Student: What is the target, and where does the binder sit?

Tutor: It is a bilaterian protein annotated as containing a condensin complex subunit 1 C-terminal domain. The site is a largely helical surface, with hydrophobic patches bordered by charged residues.

Student: Here is the target sequence: METWMDGVPLEGKESVCKAEVVPIFVQLLEDEDAEVRANAAGALMFTTITTQGKYAALHSGAIPKLLALVKDSHSKVRLNCIKALTTLSETPEGRKVLLPDVNLIQECLSDSNEAVSRAAAIAVQVIQWKP

And the starting 94-residue minibinder: MEEDREVKKFEKLIERWKKYLKRLIKERGGSEEFEPILEHFLKWLDRIAERTKRNDRGNGWSFFLAALGILAVFVELLEKGDKESLKRILEFFD

Predicted starting complex, target first:
């Protein structure tokens, strides 16, 4: 795509394929610009509400990259990544991948940002959840 | 320059999607359950469009890509009538 508008459907009924954009968001988690990382994590947070989005993100290797960002210097990046990890942990596959590293999320319970700390508490509960 | 033209295309696309979403809810029987959800989502789309327009660091494309991904999920959930997942989207706007 020469510009970010070239492939965009102009009709409201045409859909953007979720499976195609999720890997792009996962790659953008490594962008040098914190706003890009925050937007990518935010998009993953929303797109992983659905089962299809969860598995697209899991197959793209999202969990290790999101984990690398829970201590990012930018609080919006930390917050969005923790929330995305929470939605991914709603699947058994996500919990299996994330549980060995739950200590990294537990360290965020003492985050100076209250929203991040609250999100971390929820994430730990979901990651350790046994239905 | 090039970002300004892309921002205007984005704003026009957002307006077309707003019209489509309103029609889709009306076709589903104009459900009272979905109208508050749509209203919050449309306000969010307006905020994203504004932030894309005001982003002067050349990263407006990232707001647009995020909006595309979120819009795709919203449309899927609405077509499925998945009220519980749609309510969860409202929680993320807090």
């Amino acid at each position: 795509m020469e510009t970010w508008m070239d492939g965009v459907p102009l009709e409201g009924k045409e859909s953007v394929c979720k499976a195609e954009v999720v890997p792009i968001f996962v790659q953008l988690l490594e962008d040098e610009d914190a706003e890009v990382r925050a937007n990518a994590a935010g998009a993953l947070m929303f797109t992983t509400i659905t089962t299809q989005g969860k598995y697209a993100a899991l197959h793209s290797g999202a969990i290790p990259k999101l984990l690398a960002l829970v201590k990012d210097s930018h609080s919006k990046v930390r917050l969005n990544c923790i929330k995305a990890l929470t939605t991914l942990s709603e699947t058994p596959e996500g919990r299996k991948v994330l549980l060995p590293d739950v200590n990294l999320i537990q360290e965020c319970l003492s985050d100076s940002n209250e929203a991040v700390s609250r999100a971390a508490a929820i994430a730990v509960q979901v990651i350790q959840w046994k239905p | 320059m090039e970002e300004d033209r892309e921002v205007k295309k984005f704003e026009k696309l957002i307006e077309r999607w707003k019209k489509y979403l309103k029609r889709l809810i009306k076709e589903r029987g104009g459900s009272e359950e979905f109208e508050p959800i749509l209203e919050h989502f449309l306000k969010w789309l307006d905020r994203i469009a504004e932030r894309t327009k005001r982003n002067d660091r050349g990263n407006g494309w990232s707001f647009f890509l995020a909006a595309l991904g979120i819009l795709a999920v919203f449309v899927e959930l609405l077509e499925k009538g998945d009220k519980e997942s749609l309510k969860r989207i409202l929680e993320f706007f807090d």

How should I read the results?

Tutor: Every structure and binding effect is a model's prediction, plausible but unmeasured.

Student: Round 1 makes the binder replacements G58R/I70L. What happens?

Tutor: Predicted affinity decreases. Originally, loop residue G58 has no steady contact, while I70 in helix 3 rests against target F46. The variant cannot be placed reliably, so contacts offer no explanation.

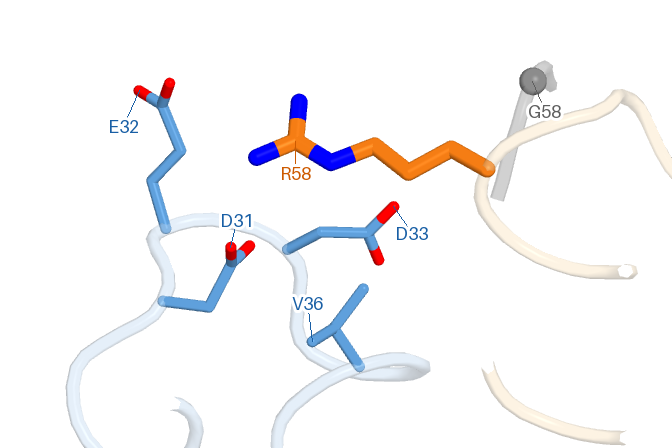
G58R overlaid on the earlier pose, with the old residue gray, the new orange, and target D31, E32, D33 and V36 blue. Each close-up shows one of several predicted models, with close polar atoms joined by dashes; a bond that most other predictions lack is treated as absent in the text.

Student: And N59V/A66M?

Tutor: It is a poorer predicted binder. M66 reaches target N39 and A43, but valine cannot keep N59's hydrogen bonds to target D33 and E35. The binder shifts and R57 loses its salt bridge to target D33, suggesting a loosened loop.

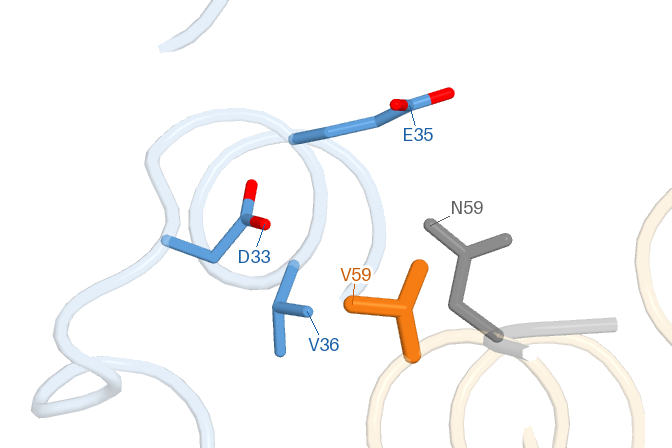
N59V beside target D33, E35 and V36.

Student: What about G58R/G69A?

Tutor: The calculation disfavors it and finds no dependable placement. G69 in helix 3 grazes target V21, F25 and T47, so a methyl group might crowd them, but G58R could also be responsible.

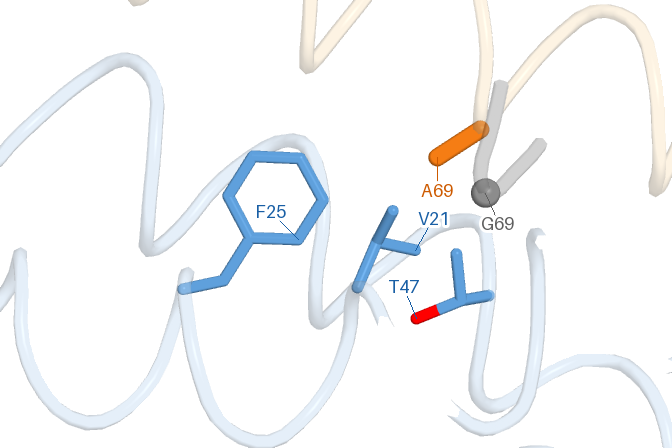
G69A with target V21, F25 and T47.

Student: How does E2N/I89A fare?

Tutor: Predicted affinity increases, making this the baseline that further replacements build on. Position 2 has no steady contact either way. In helix 4, A89 keeps target F46 but gives up target I49, while binder L65 and A66 gain target F25 and N39, respectively. Less bulk may let helix 3 settle differently.

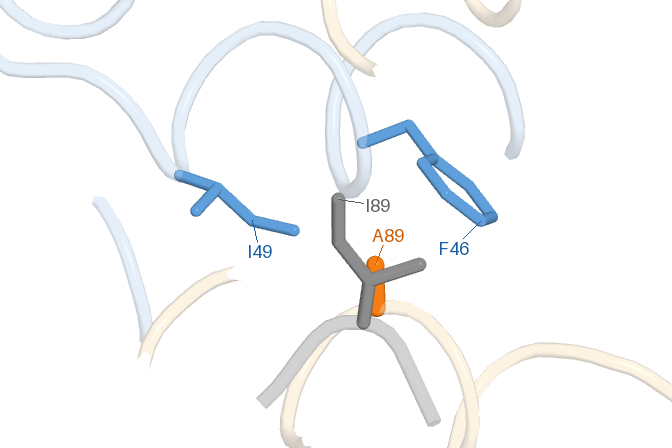
I89A near target F46 and I49.

Student: What does E3I/W17R do in round 5?

Tutor: It gives a better predicted binder, and both replacements carry forward. In helix 1, W17 lies against target G12, whereas R17 forms salt bridges with target E11 and E14. Position 3 stays out of contact, so charge pairing is the likelier cause, though it is not isolated.

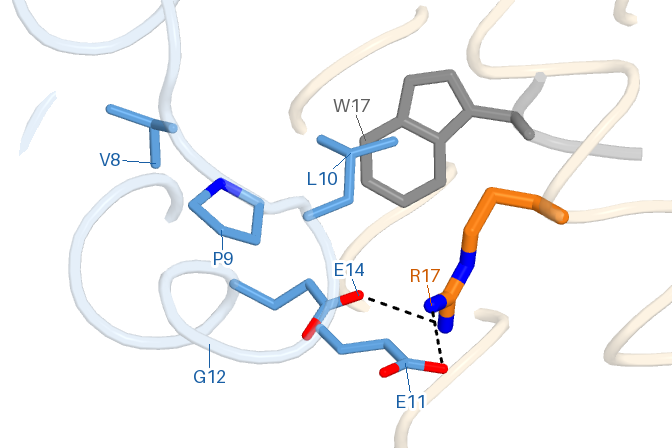
W17R among target L10, E11, G12 and E14.

Student: And F63M/I70L?

Tutor: By the model, this is far less likely to bind. In the baseline, F63 covers target E35, V36 and N39, and I70 meets target A43 and F46. Their shapes may matter, but the variant's position is too uncertain to tell.

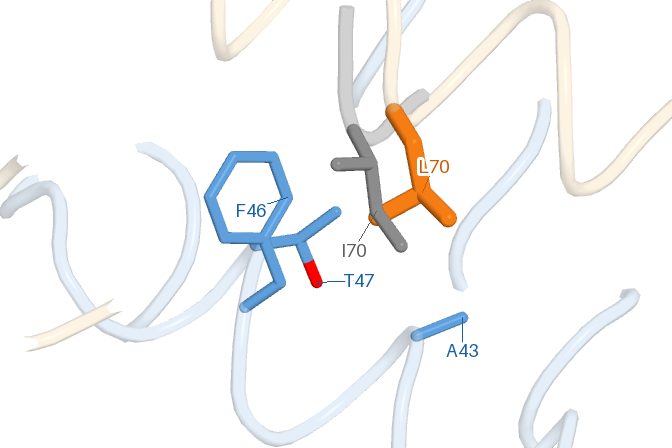
I70L with target A43, F46 and T47.

Student: What comes of R57W/L71M?

Tutor: Predicted affinity falls sharply. Tryptophan removes R57's salt bridge to target D33, and binder N59 loses its hydrogen bond there too. L71 only brushes target L10, and M71 has no steady partner. Losing the loop's polar attachments plausibly hurts.

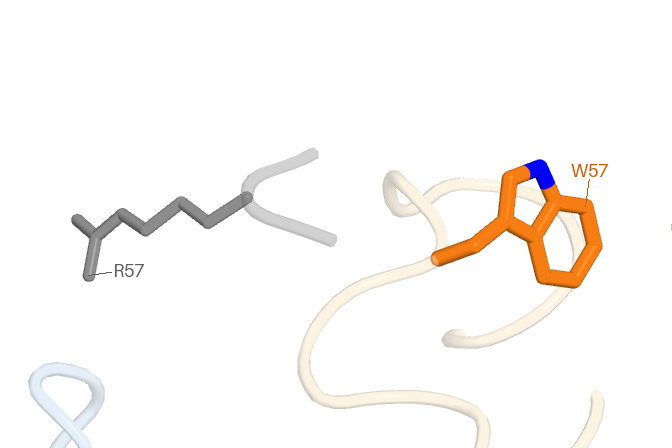
R57W, with the old binder overlaid on the new pose and no target residue near enough to draw.

Student: How about L65M/I70F, both in helix 3?

Tutor: That pair is strongly disfavored by the calculation. Position 65 trades target M1 for W4 and F25, and F70 adds target G42. However, binder A66 and V73 lose target F25 and T50, so the new side chains may disturb neighboring packing.

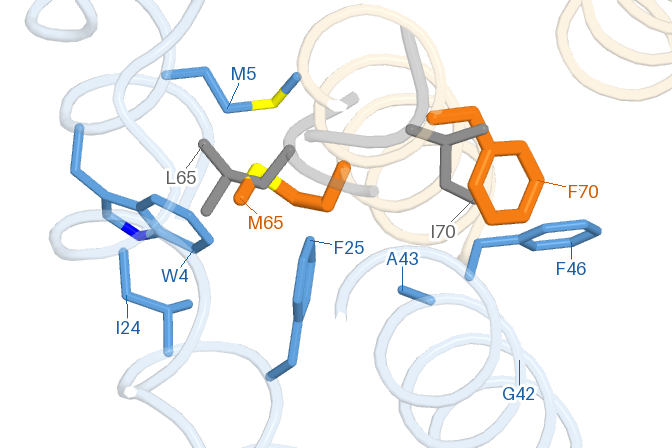
L65M/I70F with target W4, I24, F25, G42, A43 and F46.

Student: Round 9 brings R54I/F64R. What is the result?

Tutor: Binding is less likely, by the model. Position 54 in helix 2 loses a glancing contact with target E35, and R64 loses F64's contact with target M5. A charged side chain probably suits that hydrophobic neighbor poorly.

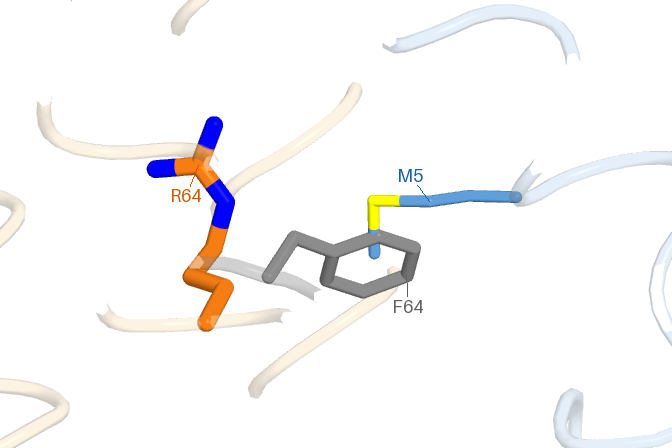
F64R beside target M5.

Student: And F63L/A89Q?

Tutor: This is a poorer predicted binder. L63 keeps target N39 but misses target E35 and V36, which the ring reaches. Q89 adds target I49, and the binder shifts. Either the smaller leucine or the polar glutamine amid hydrophobic residues could be responsible.

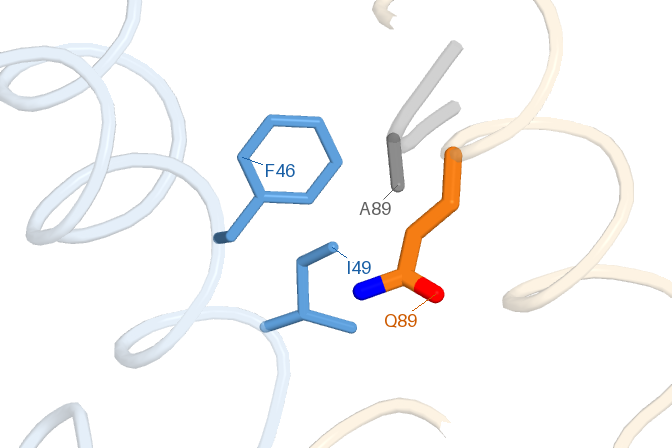
A89Q near target F46 and I49.

Student: What happens with S62I/G69Y?

Tutor: Predicted affinity drops steeply, and no trustworthy arrangement emerges. In the baseline, S62 touches target L28, and G69 skims target K18, V21 and T47. This face of helix 3 may lack room for such bulk.

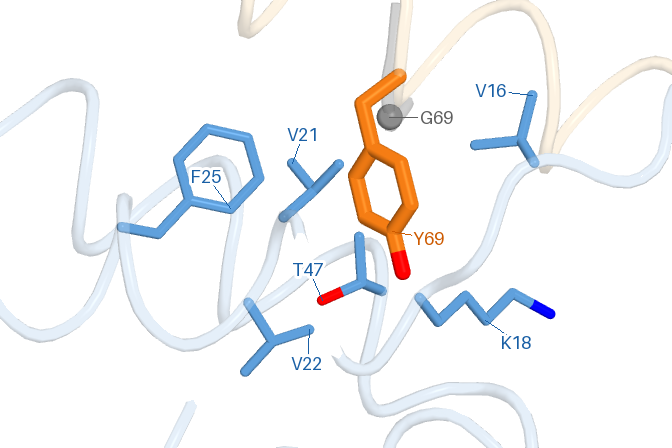
G69Y among target K18, V21, F25 and T47.

Student: And S85M/A89V in helix 4?

Tutor: It is a much poorer predicted binder. M85 rests on target I49, which serine hardly reaches, and V89 retains target F46, so local contacts don't explain it. Farther away, binder R17 loses its salt bridge to target E14, which may contribute.

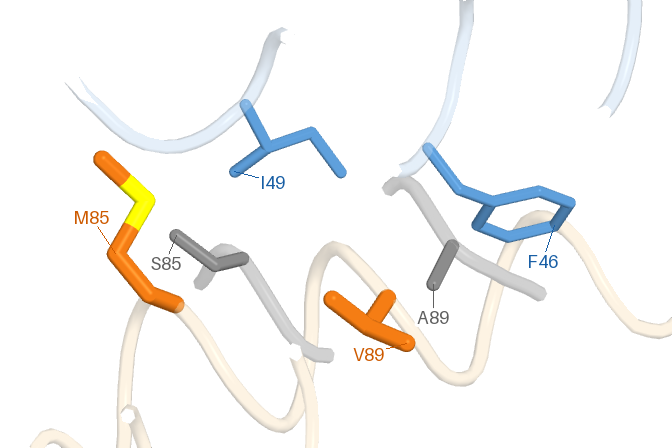
S85M/A89V with target F46 and I49.

Student: What does R57F/A66L give?

Tutor: The calculation favors it, and it becomes the baseline. A66 touches target F25, whereas L66 meets target G42 and F46 as the binder shifts, perhaps filling that hydrophobic patch better. F57 gives up the salt bridge to target D33, so that bridge is dispensable here. Unlike in round 7, binder N59 keeps its hydrogen bond to target D33.

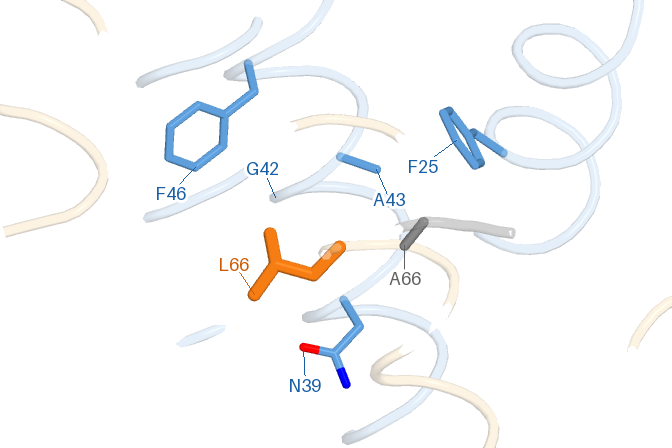
A66L with target F25, N39, G42, A43 and F46.

Student: How does L66M/E79K compare?

Tutor: The model makes binding far less likely and cannot place the binder with confidence. E79 has no steady target contact, so suspicion falls on losing leucine's fit against target G42 and F46, although the charge reversal could also matter.

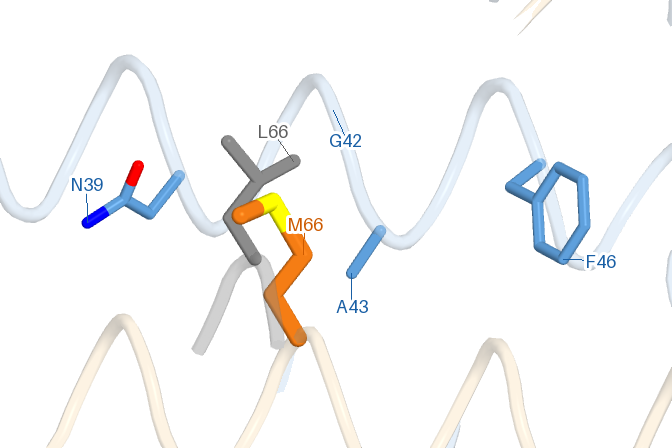
L66M near target N39, G42, A43 and F46.

Student: What about G58R/I70L again, on this baseline?

Tutor: Predicted affinity decreases greatly. Position 58 gains a salt bridge to target E32, and L70 touches target A43 as well as F46. Yet the binder moves, and its M1, F10 and N59 lose packing against target Q27, I24 and D33. Those losses may outweigh the gains.

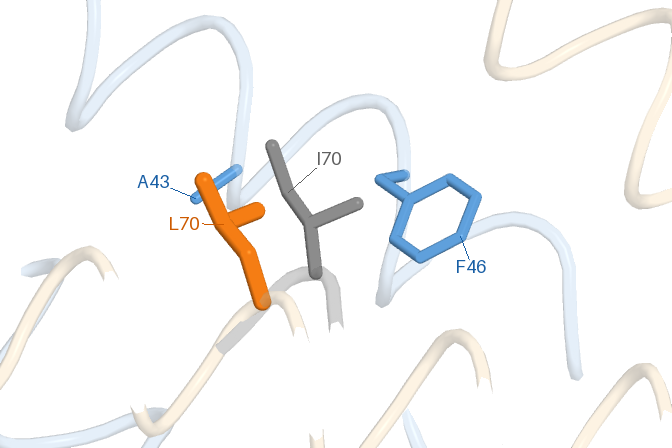
I70L beside target A43 and F46, with the old binder overlaid on the new pose.

Student: And V73S/F92M?

Tutor: The calculation strongly disfavors it. S73 swaps valine's packing against target F46 and I49 for a hydrogen bond to the F46 backbone. M92 keeps target M45 and F46 but loses target I49 and T87, and the binder shifts. Reduced hydrophobic coverage is a likely cause.

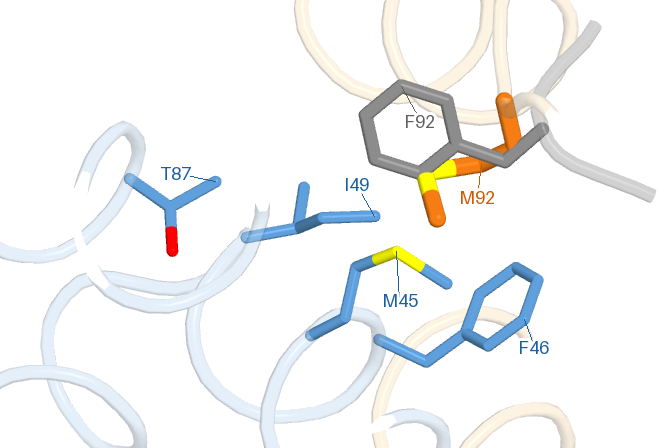
F92M with target M45, F46, I49 and T87.

Student: Which design is best overall?

Tutor: The round 13 design, carrying E2N/E3I/W17R/R57F/A66L/I89A, is a far better predicted binder than the start, with a confidently modelled interface. Its sequence is: MNIDREVKKFEKLIERRKKYLKRLIKERGGSEEFEPILEHFLKWLDRIAERTKRNDFGNGWSFFLLALGILAVFVELLEKGDKESLKRALEFFD

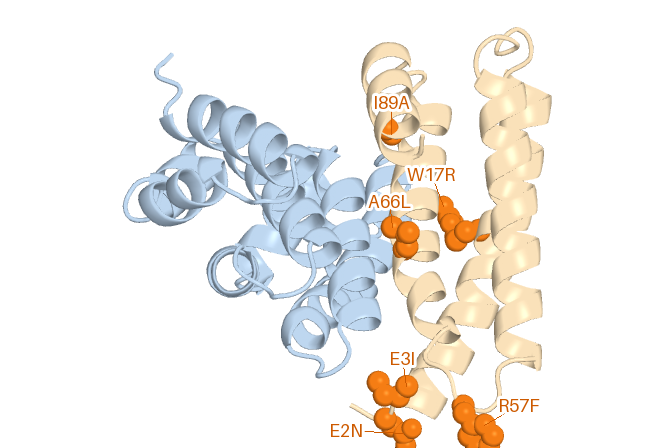
The whole final complex, with the target pale blue, the binder pale orange, and side chains that differ from the start as orange spheres.

Student: So what does this target want from a binder?

Tutor: The predictions favor hydrophobic side chains around target F46, supplied by binder L66, I70, V73, F92 and F93. Earlier in helix 3, they favor aromatic W61 and F63 and aliphatic L65, which together cover target F25, L28, V36 and N39. Polar partners complete the interface: binder R17, E76 and R88 pair with target E14, K18 and E90, while binder N59 and S62 hydrogen-bond to target D33 and N39.

They also favor keeping binder positions 58, 62, 69 and 89 small, and avoiding methionine at 66, leucine or phenylalanine at 70, arginine at 64, and loss of the rings at 63 and 92. Because the replacements come in pairs, each of these single-position preferences remains an inference.